Client: A phenylalanine sits among the helices of this site on a DUF2383 domain-containing protein from Enterobacterales, and a 66-residue minibinder is set against it.

Target: MSAKFSRGHIMSVNEQSIYDAALARWGHDRQMLKIIDACSQLAGALSRFLTHEQNVGQVCAAAVEVDIMIEQLRSGGMGAIMEDEKIRKLHRLARRLLPQDSPQTTDATFAPDNLINEALDAGEQALALYNRGRSTAADKRLAARFIRKAVGHFWHVAQHCISEAQREATPSREVSA

Starting binder: MSKELKEIEEKLKKLKSGDIDPHEAILSAFFAFFGINDDEDKLKEFAELLVEFIKLVYEIFIKKKK

Consultant: That is the target's F154, which faces the binder's second and third helices. Every structure and binding outcome here is computed, not measured. Positions up to 66 refer to the binder, and higher ones to the target.

Client: Rate A47->F, V57->F and K66->N for affinity: positive, negative or null?

Consultant: Negative, the prediction says. A47 nestles against target L127 and I147, V57 meets F154, and K66 grazes D113. The variant has no reliable docked position. The new rings may crowd spaces suited to smaller side chains, though no substitution is tested alone.

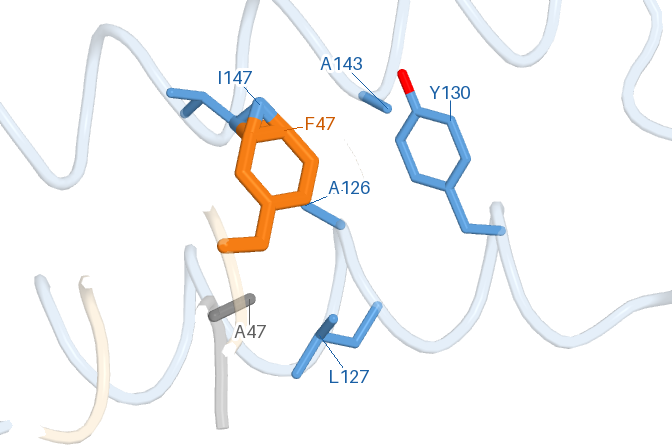
A47->F near target L127, Y130 and I147, with the old side chain gray, the new one orange and target residues blue. Throughout, dashed lines are the polar contacts of just the one model drawn; the discussion ignores those that don't recur across predictions.

Client: Predict the effect of I26->N with E40->P on complex formation.

Consultant: It is predicted to be disfavoured. I26 rests on target A158, and E40, in the third helix, on K140. The pair trades a hydrophobic side chain for an amide and removes a charge, but without a dependable modelled complex the cause stays open.

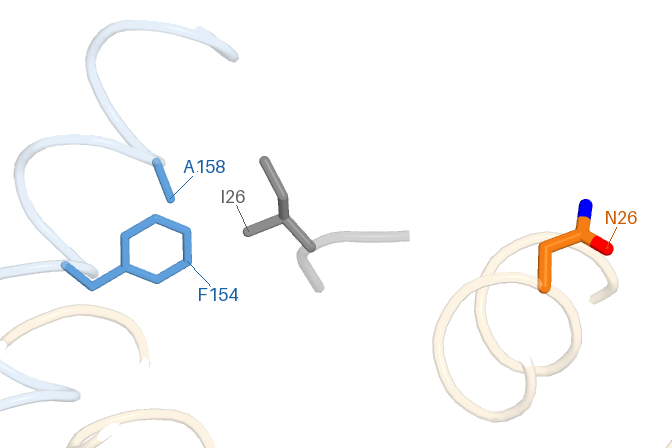
I26->N laid onto the earlier pose, beside target F154 and A158.

Client: Is the variant with F33->L, V57->I and I62->A worse at binding than the running best?

Consultant: Yes, it is predicted to be worse. F33 covers target I147 and V151, V57 meets F154, and I62 reaches P112. The variant's placement is uncertain. Trimming two side chains while enlarging another may spoil the fit.

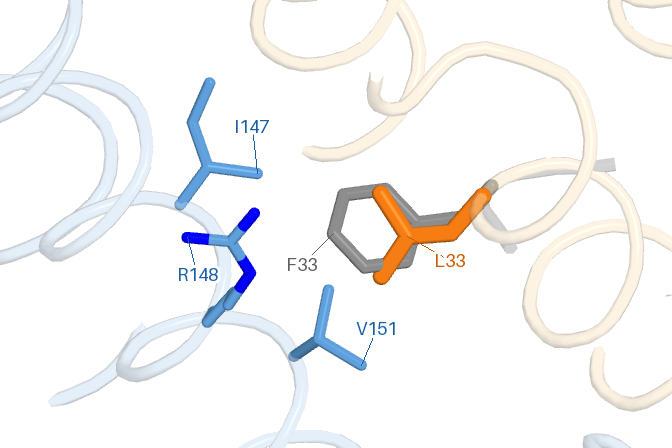
F33->L laid onto the earlier pose, near target I147, R148 and V151.

Client: How do F33->A and Y58->F rate?

Consultant: Negative for predicted affinity, with no convincing complex. Alanine probably cannot cover target I147 and V151 as the ring does. Position 58, against I116, loses only a hydroxyl, but its share of the effect is unknown.

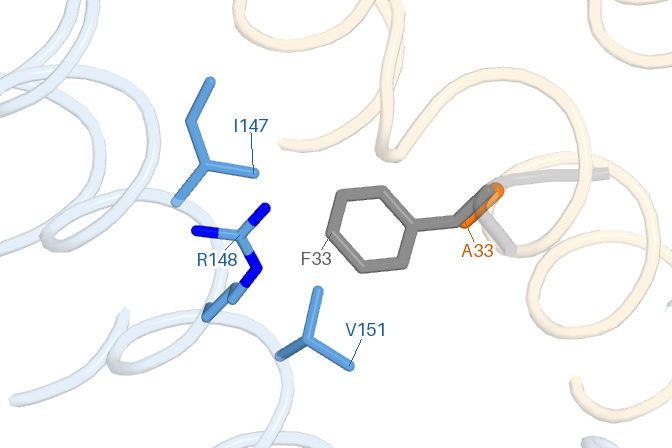
F33->A laid onto the earlier pose, facing target I147, R148 and V151.

Client: What do E48->Q, V57->R and F61->H do to complex formation?

Consultant: The prediction disfavours it. The original residues touch target L127, F154 and C161, respectively, and the replacements cannot be placed with confidence. Putting a charge and a polar ring on that nonpolar surface plausibly costs more in shed water than it repays.

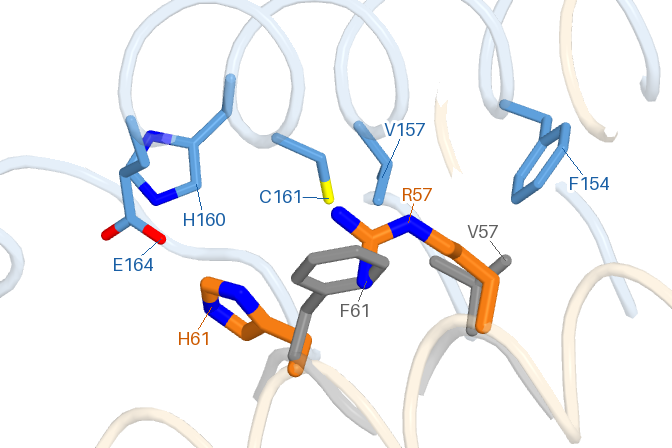
F61->H and V57->R laid onto the earlier pose, near target F154, V157 and C161.

Client: Do E40->I, E48->K and V51->A make a worse binder?

Consultant: Yes, in the model, which settles on no arrangement. E40 lies by target K140, E48 by L127, and V51 over G123. Glycine leaves a hollow that alanine may fill less well than valine, and losing both acids could also matter.

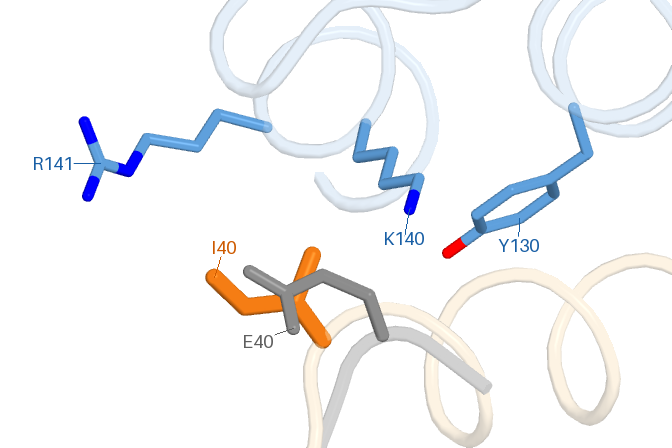
E40->I laid onto the earlier pose, near target Y130, K140 and R141.

Client: Rate H23->D with L43->V.

Consultant: Negative, as computed. H23 leans on target I162, while L43 brushes Y130, A144 and I147. No trustworthy new contacts emerge. Aspartate may suit an isoleucine neighbour poorly, and valine is shorter and less comfortable in a helix than leucine.

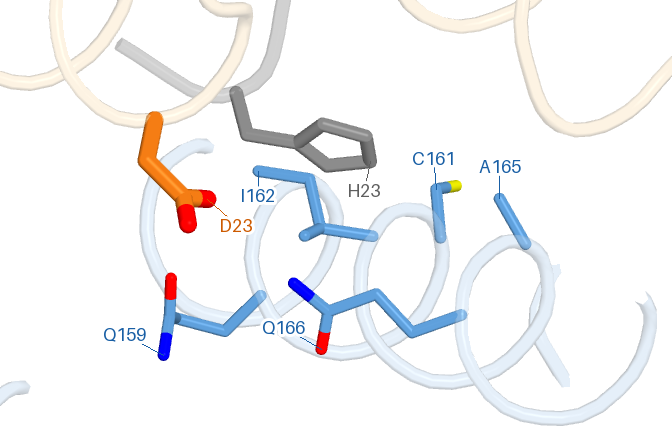
H23->D near target Q159, C161 and I162.

Client: Predict the outcome of F34->K, K44->F and I54->W.

Consultant: Complex formation is expected to suffer. F34 touches target I87, K44 lies along Y130, and I54 sits among I116, A119, L120 and F154. The docking becomes uncertain. Tryptophan may overfill that pocket, and lysine brings charge to a hydrophobic contact.

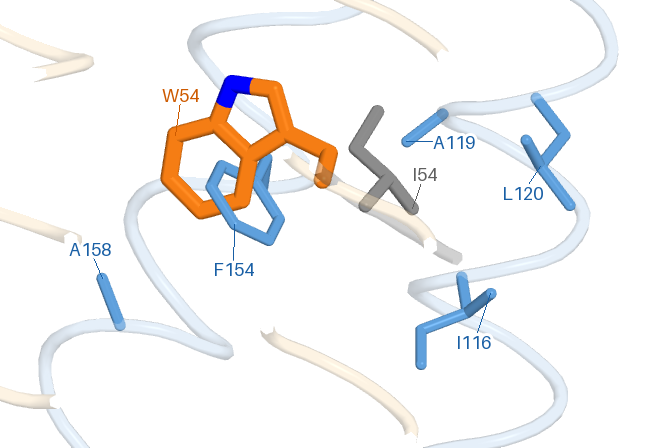
I54->W laid onto the earlier pose, among target I116, A119, L120 and F154.

Client: Is E48->M with I54->S worse than the running best?

Consultant: Yes, it is predicted to be worse, and its position is unresolved. Methionine could in principle keep the contact with target L127, but small, polar serine would probably leave the pocket around I54 underfilled.

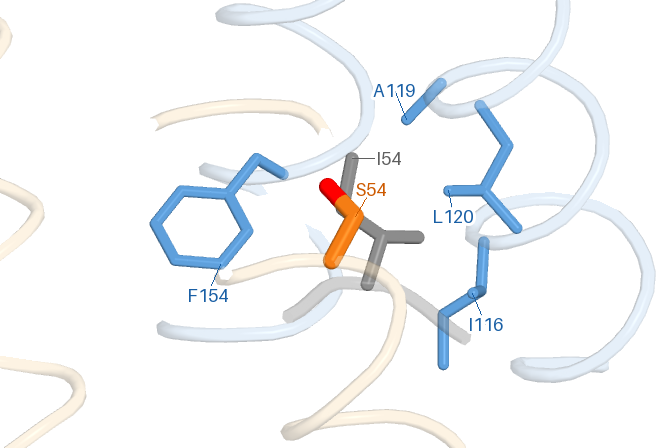
I54->S among target I116, A119, L120 and F154.

Client: What is the rating for F33->L, L50->G and K55->I?

Consultant: Negative in the prediction, without a credible docked structure. F33 gives up its ring over target I147 and V151, and K55 its long chain along L120. L50 only skims I147, A150, V151 and F154, but glycine removes even that and may loosen the helix.

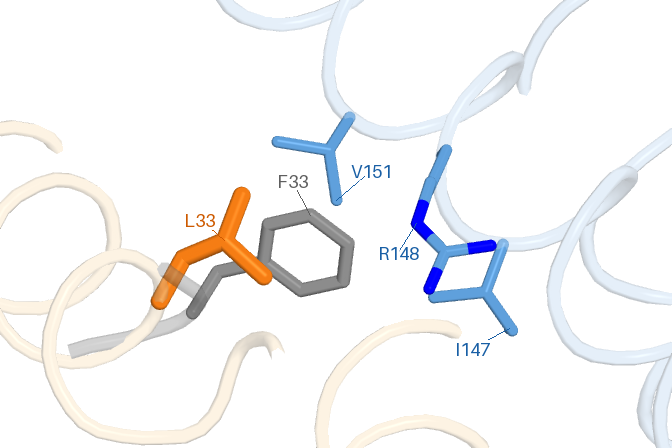
F33->L beside target I147, R148 and V151.

Client: How does complex formation fare with E40->S, L43->F and E48->W?

Consultant: It is predicted to be disfavoured. E40 and E48 meet target K140 and L127, and L43 lies lightly against A144 and its neighbours. The variant cannot be placed reliably; perhaps two added rings crowd this end of the third helix. The starting design remains the running best.

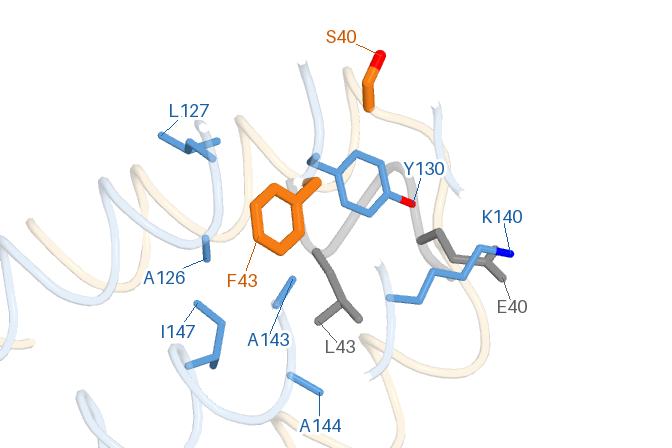
L43->F and E40->S near target Y130, K140, A144 and I147.

Client: Is the variant with H23->Q, L50->I and F53->I worse?

Consultant: No, it is computed to be about equivalent. Q23 keeps the contact with target I162, and I50 and I53 both settle against F154, which their predecessors only graze. Those firmer contacts bring no clear gain, and nothing is carried forward.

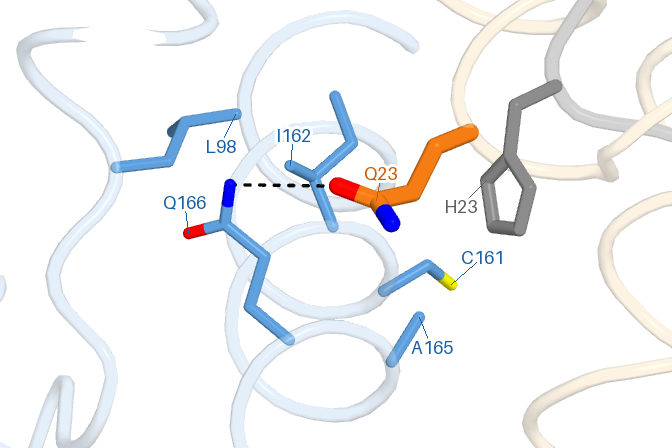
H23->Q near target C161, I162 and A165.

Client: Rate F31->Y, L50->F and I54->M.

Consultant: Positive for predicted affinity. F31 has no steady partner, whereas Y31 hydrogen-bonds to target K86 and touches L90. F50 presses against A150, V151 and F154, where leucine is loose, and flexible M54 keeps A119, L120 and F154. Elsewhere, F34 gains A94, A47 gains Y130 and V51 gains L127, while I62 loses P112. Fuller packing around F154 is a plausible reason, though the credit cannot be divided. All three substitutions enter the running best.

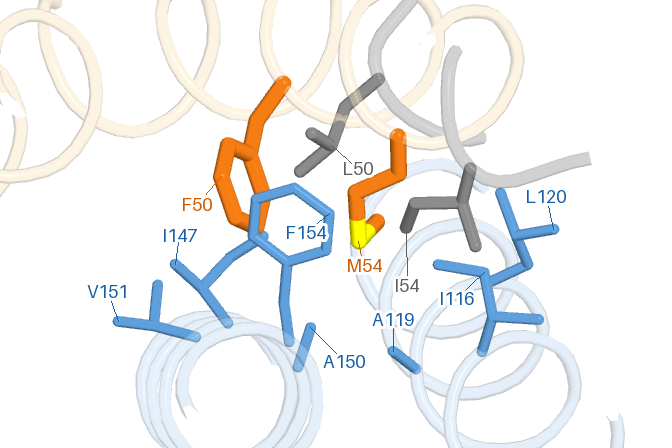
I54->M and L50->F against target A119, L120, A150, V151 and F154.

Client: Predict the outcome of P22->L with I26->N.

Consultant: Complex formation is predicted to be strongly favoured. P22 has no lasting contact, while L22 reaches target C161 and I162, probably extending the hydrophobic interface. Position 26 goes from A158 and I162 to W155 and A158. M54 gains A150, but F30 leaves F154, and Y31 loses K86, hydrogen bond included. Since I26->N also appears in a losing step, its value may depend on its surroundings. Both substitutions are kept.

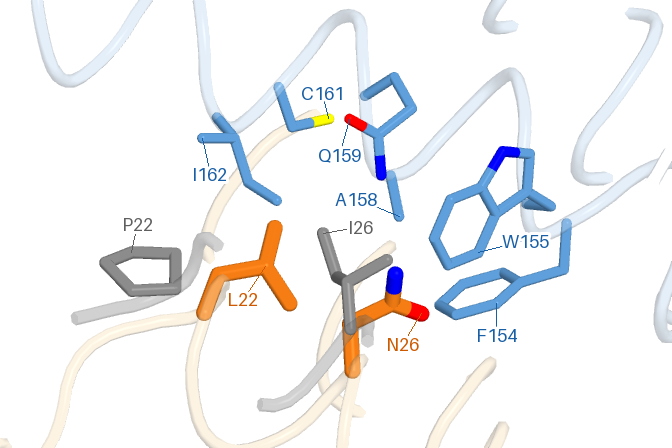
I26->N and P22->L near target W155, A158, C161 and I162.

Client: Do F30->Y, L43->F and M54->L bind worse than this running best?

Consultant: Yes, far worse by prediction. Y30 retains target V151 and W155 and hydrogen-bonds to the W155 backbone. F43 adds R148 to A144, and A47 gains L127. L54 loses A150, perhaps for lack of methionine's reach, but the contacts do not explain so large a drop.

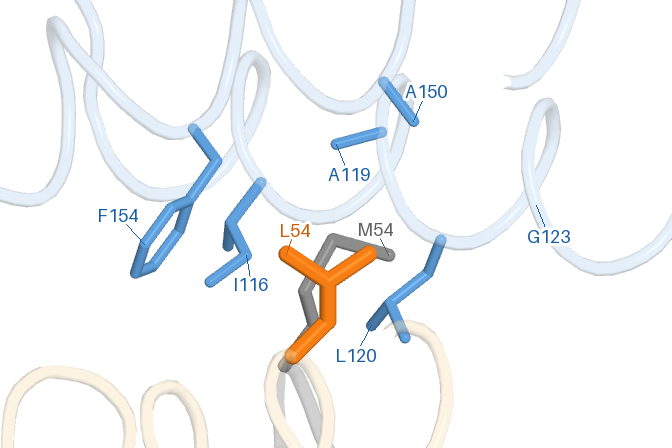
M54->L among target I116, A119, L120, A150 and F154.

Client: Rate E40->P with Y58->H.

Consultant: Null, as modelled. P40 gives up target K140 and just brushes Y130, while H58 keeps I116 and adds L120. Either both positions are tolerant or the effects cancel. Proline at 40 therefore need not be harmful, but neither substitution is adopted.

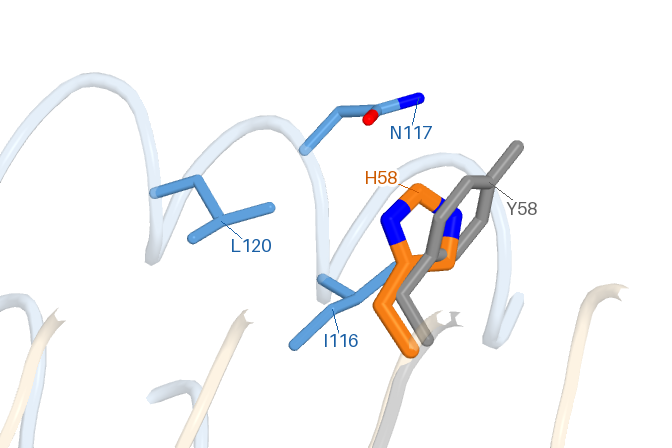
Y58->H beside target I116, N117 and L120.

Client: What happens to complex formation with F33->H and D41->E?

Consultant: It is predicted to be essentially unaffected. H33 holds target R148 and V151 but loses I147, which L43 picks up. Neither acid at 41 has a steady partner. E40 gains a salt bridge to K140 as K65 loses one to E168; A47 trades Y130 for L127, and F34 leaves L97. These shifts may balance, and the running best stands.

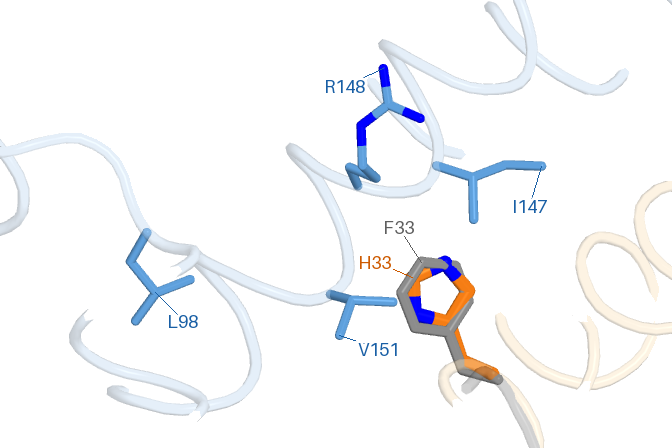
F33->H near target I147, R148 and V151.

Client: Is the variant with N26->D, A47->V and F53->M worse?

Consultant: Yes, it is predicted to be far worse, with no dependable complex. N26 lies against target W155 and A158, A47 against Y130 and I147, and F53 against F154. A buried charge at 26 or crowding at 47 could be responsible, and losing the ring at 53 may contribute.

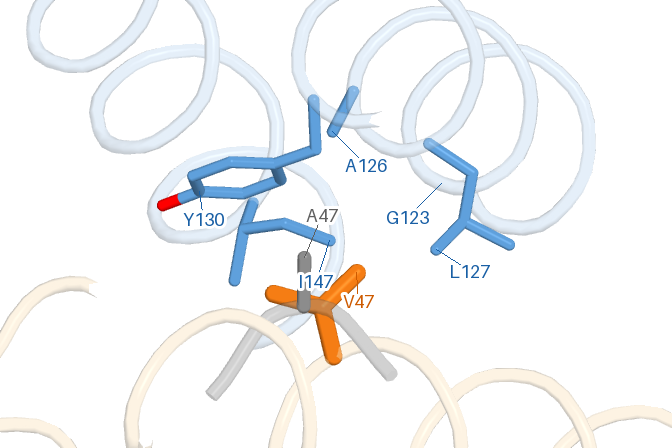
A47->V near target L127, Y130 and I147.

Client: Which design is best overall, and what does this target want?

Consultant: The one carrying P22->L, I26->N, F31->Y, L50->F and I54->M. Its interface is modelled confidently, and it is predicted to bind far better than the start.

Final binder: MSKELKEIEEKLKKLKSGDIDLHEANLSAFYAFFGINDDEDKLKEFAELFVEFMKLVYEIFIKKKK

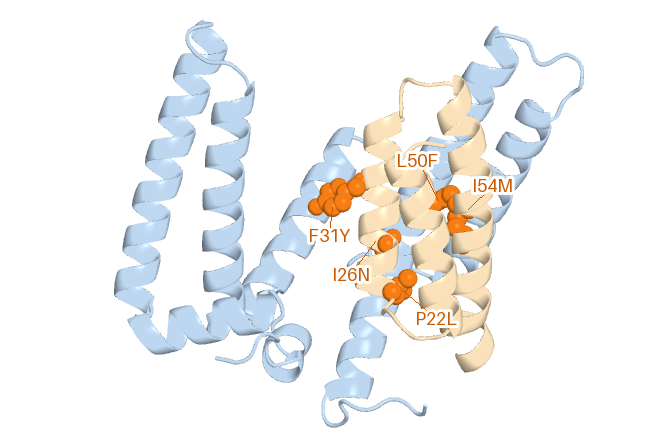
The whole final complex, with the target pale blue, the binder pale orange and the side chains that differ from the start as orange spheres.

Consultant: The predictions favour a hydrophobic core around target F154, with an aromatic F50 and a flexible M54 supported by F53 and V57. On the second helix, they favour leucine at 22 against target C161 and I162, neutral N26 beside W155, and rings at 30 and 33 over V151, with histidine tolerated at 33. Y31 and F34 cover target L90, L97 and L98. At the rim, K55, K65 and K66 pair with target E124, E168 and D113, while 40 and 58 appear more forgiving.

The predictions lean against enlarging A47 or V57, putting glycine at 50, using serine, tryptophan or leucine at 54, and placing aspartate at 23 or 26. Every step altering L43 or E48 also loses. All these substitutions come in combinations, so each warning is an inference, and real binding remains unknown.